Fitting an antibody to a DUF4265 protein from Alteromonas

A protein surface that mixes charged and nonpolar side chains poses a double problem: a binder must cover the greasy parts while replacing the water it strips from the charges. The site here, mostly loops with some helix, lay on a DUF4265 domain-containing protein from Alteromonas. All structures and outcomes were computed, and none was checked by experiment.

Target sequence: MDLYIGKGIDSLLFGITENEAQKLLGSPDKSYFTDSGCKRIQYNELEIELSFEPDSDNRLGWLEVHNKEAKLFGSSLIGLSEKTAVELLSSMLNSKPKYDDFGGFTSINYEDEWLELQVQFGIVKCINFGVLFRENGAPSWPRT

Starting antibody Fv: VH: EVQLQESGAELMKPGASVKISCKATGYTFKNAFTEWIKQRPGHSLEWIGEILPSLGIAYYNEKVKGKVTFTADASSNTAYMQLSSLTSEDSAVYYCARLEDDYEYWGQGTTLTVSS VL: DIELTQSPATLSVTPGDSVSLSCRASQSVSKYLHWYQQKSHESPRLLIKYATQSVSGIPSRFSGSGSGTDFTLSINSVETEDFGVYFCQQSSQLPETFGGGTKLDIK

In silico complex, binder last:
Amino acid sequence: MDLYIGKGIDSLLFGITENEAQKLLGSPDKSYFTDSGCKRIQYNELEIELSFEPDSDNRLGWLEVHNKEAKLFGSSLIGLSEKTAVELLSSMLNSKPKYDDFGGFTSINYEDEWLELQVQFGIVKCINFGVLFRENGAPSWPRT
Amino acid sequence: EVQLQESGAELMKPGASVKISCKATGYTFKNAFTEWIKQRPGHSLEWIGEILPSLGIAYYNEKVKGKVTFTADASSNTAYMQLSSLTSEDSAVYYCARLEDDYEYWGQGTTLTVSS
Amino acid sequence: DIELTQSPATLSVTPGDSVSLSCRASQSVSKYLHWYQQKSHESPRLLIKYATQSVSGIPSRFSGSGSGTDFTLSINSVETEDFGVYFCQQSSQLPETFGGGTKLDIK
């Protein structure tokens, strides 16, 4: 399972519809709506959650990954210490992260990359990322 | 309106390095991938990789690992591909392209010849 | 890597004939299959995107069908300008891959 900033997870691309996602992955194990109206669907075996954005014609715009076998830039970051994960990303990214403490976890946010690590007890627990945006605010939907 | 202009043909000796450019007019490179594609004479197209110029994020075909380096200059709307340690196998036409969900543009191709 | 196998390798036809070009993927690429035409000494030209979708400025005699692993490009009533090489390309996953091509030749 390879994560691609700006693109998605393997063949699961930002910009697909929920119907297309279910054709690729089968029926979800759970679905719900967030308070902001995004539809979320979960796949327990893959350990991922998909978010479909009402402001973007209900197209896939955000992914939450809990699967420790997931690789970003060829490395499995989930299960690493915060320090090790940030050092790996600093060798690959030009931006510096923003840290926010939410009590139950620390958010490490790479805002330009639309990438977030969530850390509990100093250990990376999930990787969240979304579609990139053009300068005019429109989504930059990938073809690949 | 949108055009991708590549640098001119190159004749190189084995072992040298070359840098091919791709300048975009009519839009910015921010948050849109520039693709690089190789075609040897009489062969199919081979995807080399892509770069996201605004963020410096690059994805490479494993076959070209250590051979190719992508860079970009967002202020000049120009993407670059550097090939190192040239051999005759690197003799090809190299295209840059933008292959987005809603549009597609190709450069004219850069012919690279590596003399034996 | 996803392998795309195109057949036939060469197809010789008379202008006015209708033809079908095949592309087979080694695993499902869903709808993420695109068709290109390339004439000698030119950049590739997109004909069909997402297996079946028309592209602005492409003659309606070009159409695509299929999904998953088996795809077809159809050219209804071939014209002399259509001779060249046709490639399929998958964008389902990296690395992107192209088929070996089908040369459409005059009989």

Numbering is sequential along each chain. Antibody residues are marked VH or VL, and all others are the target's.

In the starting model, VH CDR-H2 covered Tyr4, Ile5, Phe73 and Leu93 and paired with Lys7, while CDR-H1 lay along Leu132 to Glu135. CDR-H3 and VL surrounded Arg143. This design was the first incumbent, the best so far against which a variant was judged.

The thing to know about VH Tyr59Ile, VH Glu100Asp and VL Ser30Gly was that together they weakened the predicted interaction. In CDR-H2, VH Ile59 still rested against Tyr4 and Lys7 but lacked the tyrosine's hydrogen bond to the Ile5 backbone. VH Asp100 gained a salt bridge to Arg134, while VH Glu104 lost its bridge to Arg143 and VL Leu94 left Lys7. Neither residue at VL 30 made steady contact. The losses apparently outweighed the new ion pair.

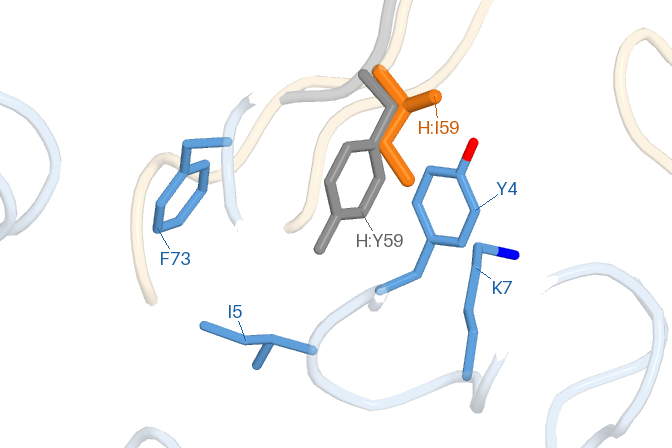
VH Tyr59Ile beside Tyr4, Ile5, Lys7 and Phe73, with the old side chain gray, the new one orange and target residues blue. Only one of the repeated predictions is pictured each time, with dashes for its possible hydrogen bonds; only those that persist from model to model count as bonds in the text.

The variant with VH Leu55Ile and VL Ser91Asn was predicted to associate far less readily than the incumbent. VH Leu55 had lain against Asp112 and Glu113, and VL Ser91, in CDR-L3, had hydrogen-bonded to the Arg143 backbone and touched Thr144. No reliable binding arrangement emerged, so neither the altered branching nor the larger amide could be singled out.

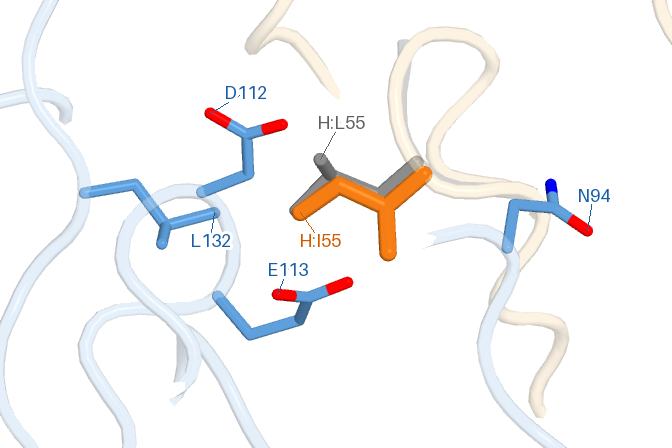
VH Leu55Ile with Asn94, Asp112, Glu113 and Leu132.

With VH Gly56Tyr, VH Tyr103Asp and VL Leu94Phe, computed binding diminished. VH Tyr56 only grazed Asn94, VH Asp103 gave up a faint touch on Arg134, and VL Phe94 met Tyr4 and Lys7 just as leucine had. The new rings added little, but the contacts did not explain the decline.

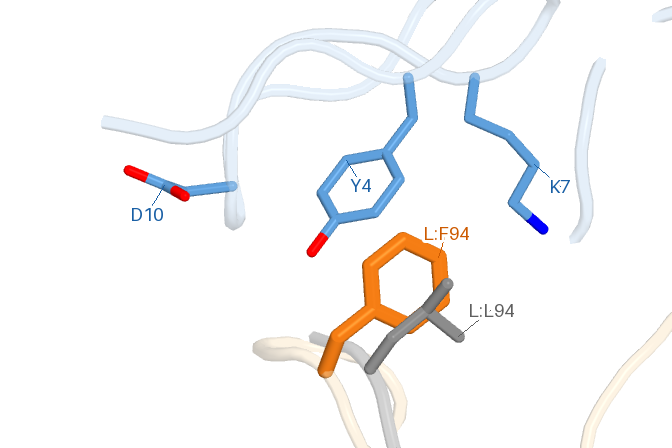
VL Leu94Phe with Tyr4, Lys7 and Asp10.

What mattered about VH Leu99Asp, VH Tyr103Asp and VL Tyr50Phe was that they strengthened the modelled interaction. In CDR-H3, VH Leu99 had merely leaned on Arg143; aspartate kept that contact and added a salt bridge, plausibly compensating a partly buried charge. VL Phe50, in CDR-L2, touched Thr144 as well as Arg143, and VH Asp101 gained a bridge to Arg134. VH Asp103 again had no steady partner. All three mutations entered the new incumbent.

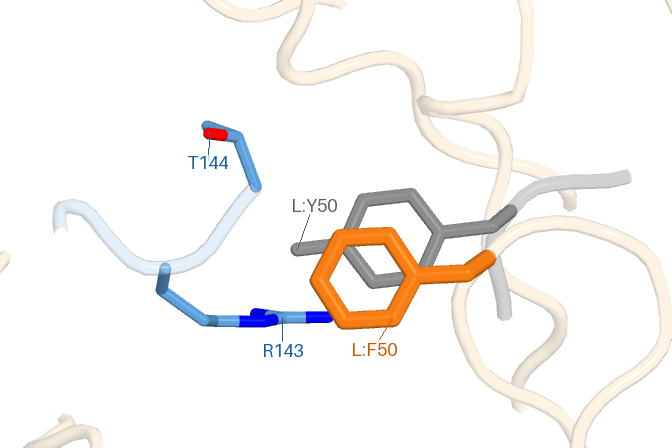
VL Tyr50Phe with Arg143 and Thr144.

Carrying VH Phe29Trp and VL Phe50Thr, the next variant was expected to bind less readily. VH Trp29, in CDR-H1, kept the phenylalanine's contact with Arg134 and reached Asn136. VL Thr50, however, touched only Thr144, and the bridge from VH Asp99 to Arg143 disappeared. A ring at VL 50 may have helped hold that arginine in place.

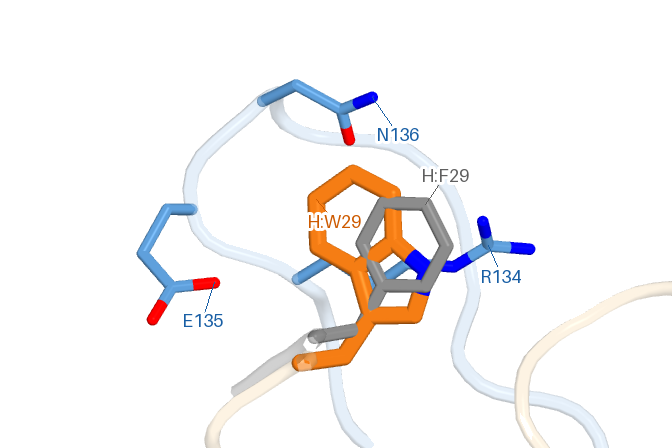
VH Phe29Trp with Arg134, Glu135 and Asn136.

Mutations VH Glu104Tyr and VL Glu96Tyr enhanced predicted binding. VH Tyr104 traded a salt bridge with Arg143 for packing against it, while VL Tyr96 hydrogen-bonded to Lys7 where the glutamate by then had no steady contact. With VH Asp99 already pairing with Arg143, a ring beside the flat guanidinium group may have been more useful than a second acid. Both tyrosines were carried forward.

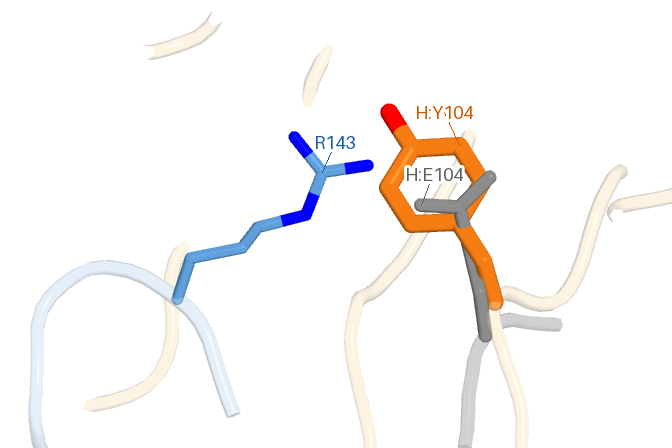
VH Glu104Tyr with Arg143.

The point about VH Tyr59Val with VH Asp101Gln was that the pair greatly weakened the predicted interaction. Valine could not supply the side-chain hydrogen bond to Ile5, nor neutral glutamine the salt bridge to Arg134. Losing two polar anchors was a plausible cause, though the modelled complex was too uncertain to show new contacts.

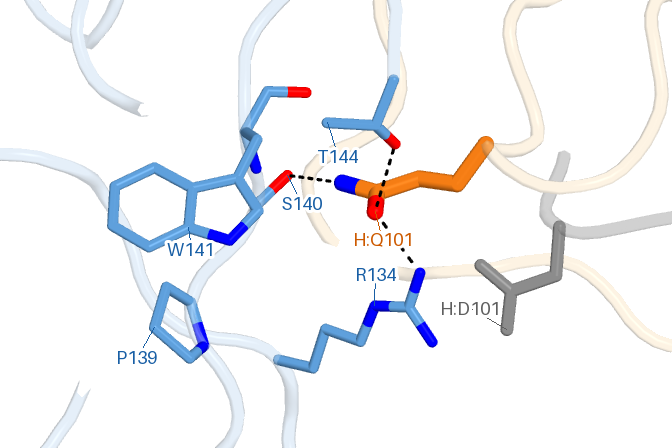
VH Asp101Gln with Arg134, Pro139, Ser140, Trp141 and Thr144.

A variant bearing VH Ala32Tyr and VH Glu50Asp was computed to associate much less readily. The alanine had only brushed Ser140, whereas VH Tyr32 packed against and hydrogen-bonded to Arg134, and the shorter VH Asp50 still paired with Lys7. But the antibody shifted. VH Lys30 gained a salt bridge to Glu135 and VL Ser30 reached Glu20, while VH Phe29 left Arg134, VH Asn31 left Leu132, and the VH Lys30 backbone lost its bond to Glu135. The new contacts seemed to come at the expense of the original CDR-H1 fit.

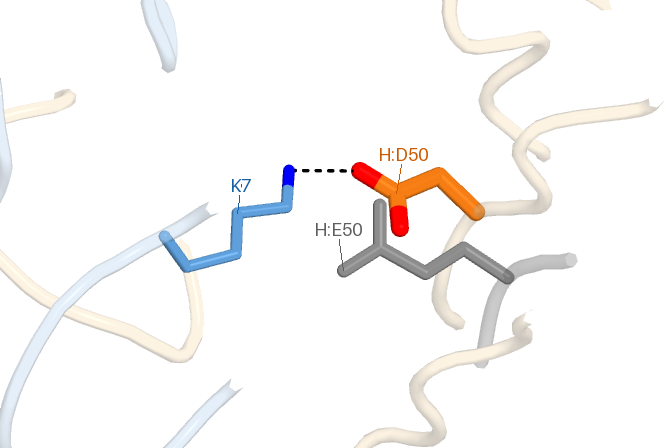
VH Glu50Asp with Lys7.

With VH Leu55Tyr and VH Tyr59Leu, modelled binding fell sharply. One mutation put a bulky ring where leucine had fitted against Asp112 and Glu113, and the other removed the group that bonded to Ile5. No dependable arrangement was found, leaving crowding and the lost bond as conjectures.

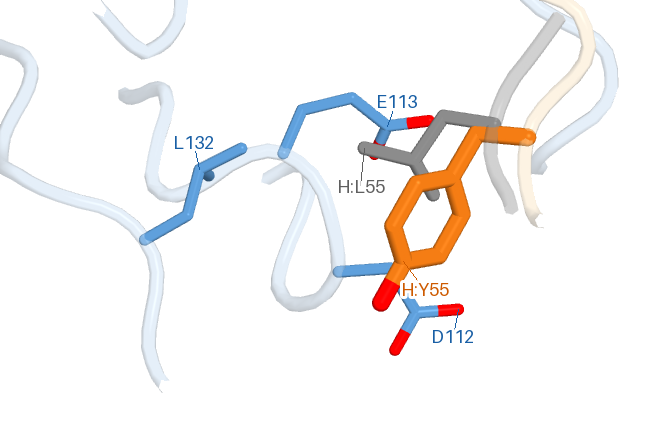
VH Leu55Tyr, laid onto the incumbent's pose, with Asp112, Glu113 and Leu132.

The thing to note about VH Phe29Ser and VH Lys30Gly was that they weakened the computed interaction. VH Ser29 still touched Arg134 and made a backbone-to-backbone hydrogen bond with Glu135. VH Gly30, though, lost the lysine's packing and backbone bond to Glu135, and VH Asp99 lost its bridge to Arg143. A smaller, more flexible CDR-H1 may have seated the antibody less well.

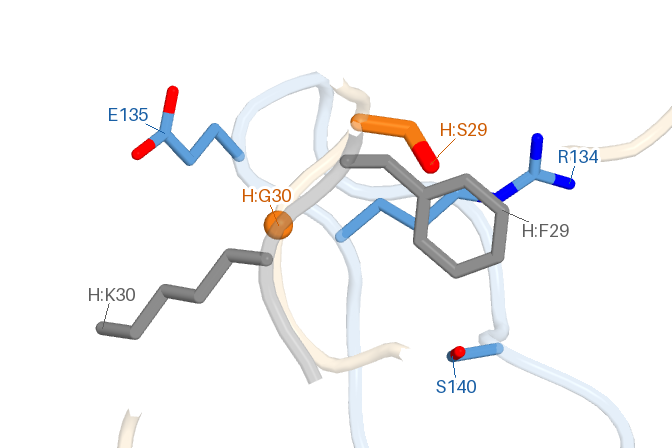
VH Phe29Ser and VH Lys30Gly with Arg134, Glu135 and Ser140.

The VH Tyr104Glu and VL Ser92Thr variant was predicted to engage the target less readily. VH Glu104 restored the old salt bridge to Arg143 in place of ring packing, while VL Thr92, like serine, only skimmed Asp10, Ser11 and Leu13. Since little changed at VL 92, this supported a preference for tyrosine at VH 104 without isolating it.

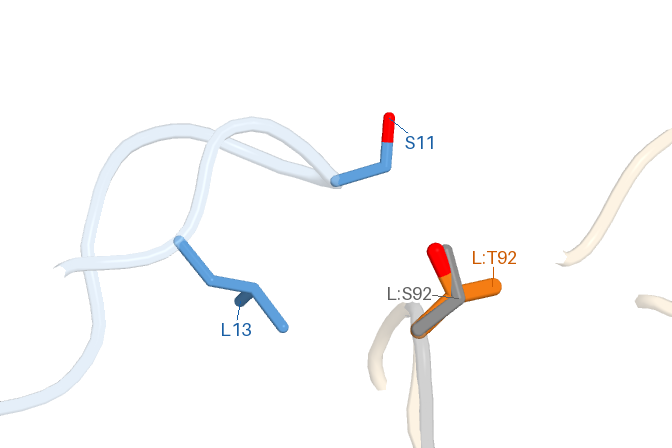
VL Ser92Thr with Ser11 and Leu13.

With VL Val29Ile and VL Ser30Leu in CDR-L1, predicted binding improved. Neither original residue had made steady contact, nor did VL Ile29. VL Leu30, however, reached the helix bearing Glu20, Lys23 and Leu24 and packed against all three. Glutamate and lysine have hydrocarbon stems, so alongside Leu24 they probably offered a nonpolar patch. Both mutations joined the incumbent.

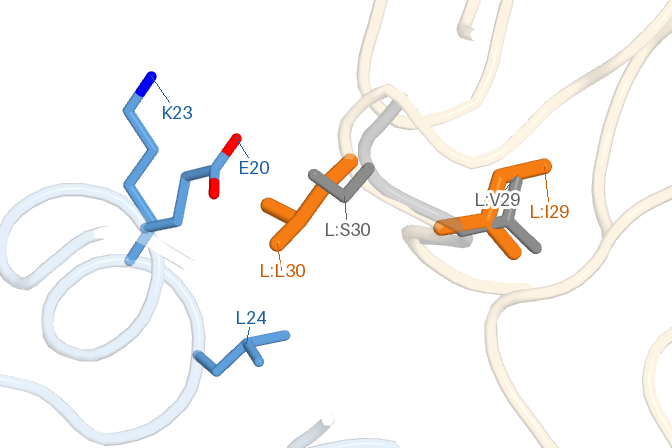
VL Ser30Leu and VL Val29Ile with Glu20, Lys23 and Leu24.

The lesson of the reversions VH Asp99Leu and VL Leu30Ser was that together they greatly weakened the modelled interaction. VL Ser30 let go of the helix, and VH Leu99 packed against and bonded to Thr144 but no longer engaged Arg143. VL Gln89 also lost Arg143, and VL Lys49 and VL Phe50 lost Thr144. New contacts from VL Ser91 to Arg143 and Thr144, and from VH Lys30 to Arg134, apparently could not compensate.

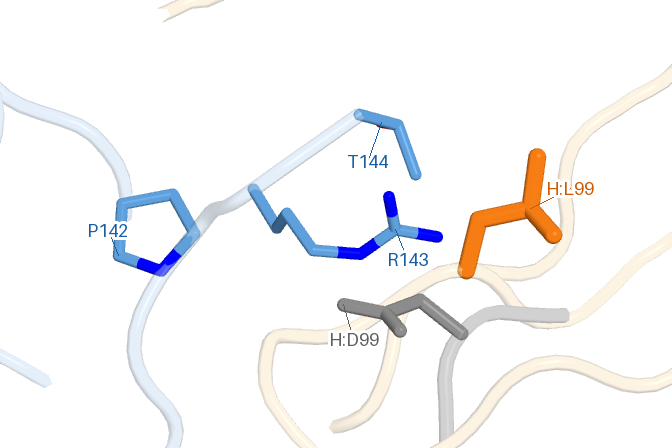
VH Asp99Leu with Pro142, Arg143 and Thr144.

Combining VH Tyr59Phe and VH Asp101Gly gave a variant expected to associate less readily. VH Phe59 kept the packing on Tyr4 and Lys7 but had no hydroxyl for the Ile5 backbone. VH Gly101 lost the salt bridge, merely grazing Arg134 and Thr144, and VL Leu94 left Lys7. Every replacement of VH Tyr59 had removed its hydroxyl and fared worse, though always alongside other mutations.

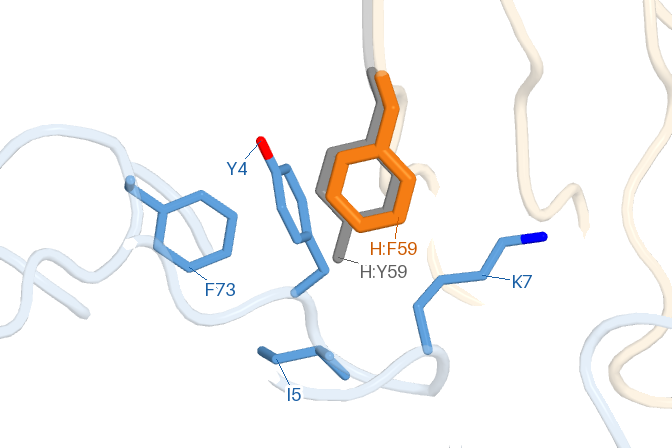
VH Tyr59Phe with Tyr4, Ile5, Lys7 and Phe73.

The best design overall carried VH Leu99Asp, Tyr103Asp and Glu104Tyr with VL Val29Ile, Ser30Leu, Tyr50Phe and Glu96Tyr. It was predicted to bind far better than the start, through a confidently modelled interface.

Final design: VH: EVQLQESGAELMKPGASVKISCKATGYTFKNAFTEWIKQRPGHSLEWIGEILPSLGIAYYNEKVKGKVTFTADASSNTAYMQLSSLTSEDSAVYYCARDEDDDYYWGQGTTLTVSS VL: DIELTQSPATLSVTPGDSVSLSCRASQSILKYLHWYQQKSHESPRLLIKFATQSVSGIPSRFSGSGSGTDFTLSINSVETEDFGVYFCQQSSQLPYTFGGGTKLDIK

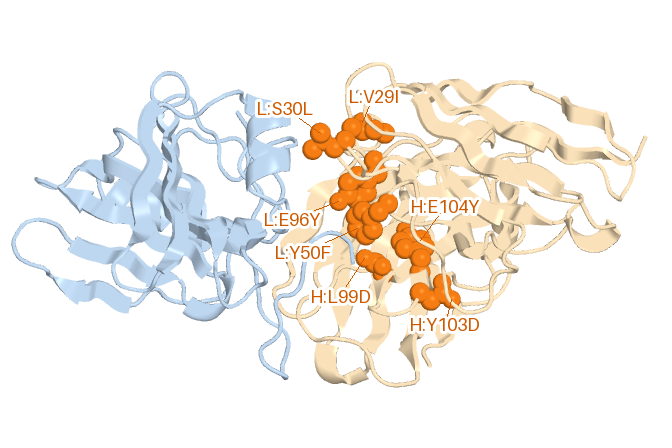
The final complex, with the target pale blue, the antibody pale orange and side chains that differ from the start as orange spheres.

The predictions favored surrounding Arg143 with an acid at VH 99, rings at VH 104 and VL 50, and hydrogen bonds from VL His34, Tyr36 and Gln89. They favored VH Asp101 for Arg134, VH Glu50 and VL Tyr96 for Lys7, and VH Tyr59 for both Tyr4 and the Ile5 backbone. Nonpolar side chains suited VL 30 against the Glu20 to Leu24 helix, VH 55 against Asp112 and Glu113, and VH 57, never varied, against Ile5, Phe73 and Leu93. With the caution that mutations always came in groups, the models argued against removing the VH 59 hydroxyl or the acids at VH 99 and 101, trimming VH 29 and 30 or VL 50, and adding bulk at VH 32 or 55.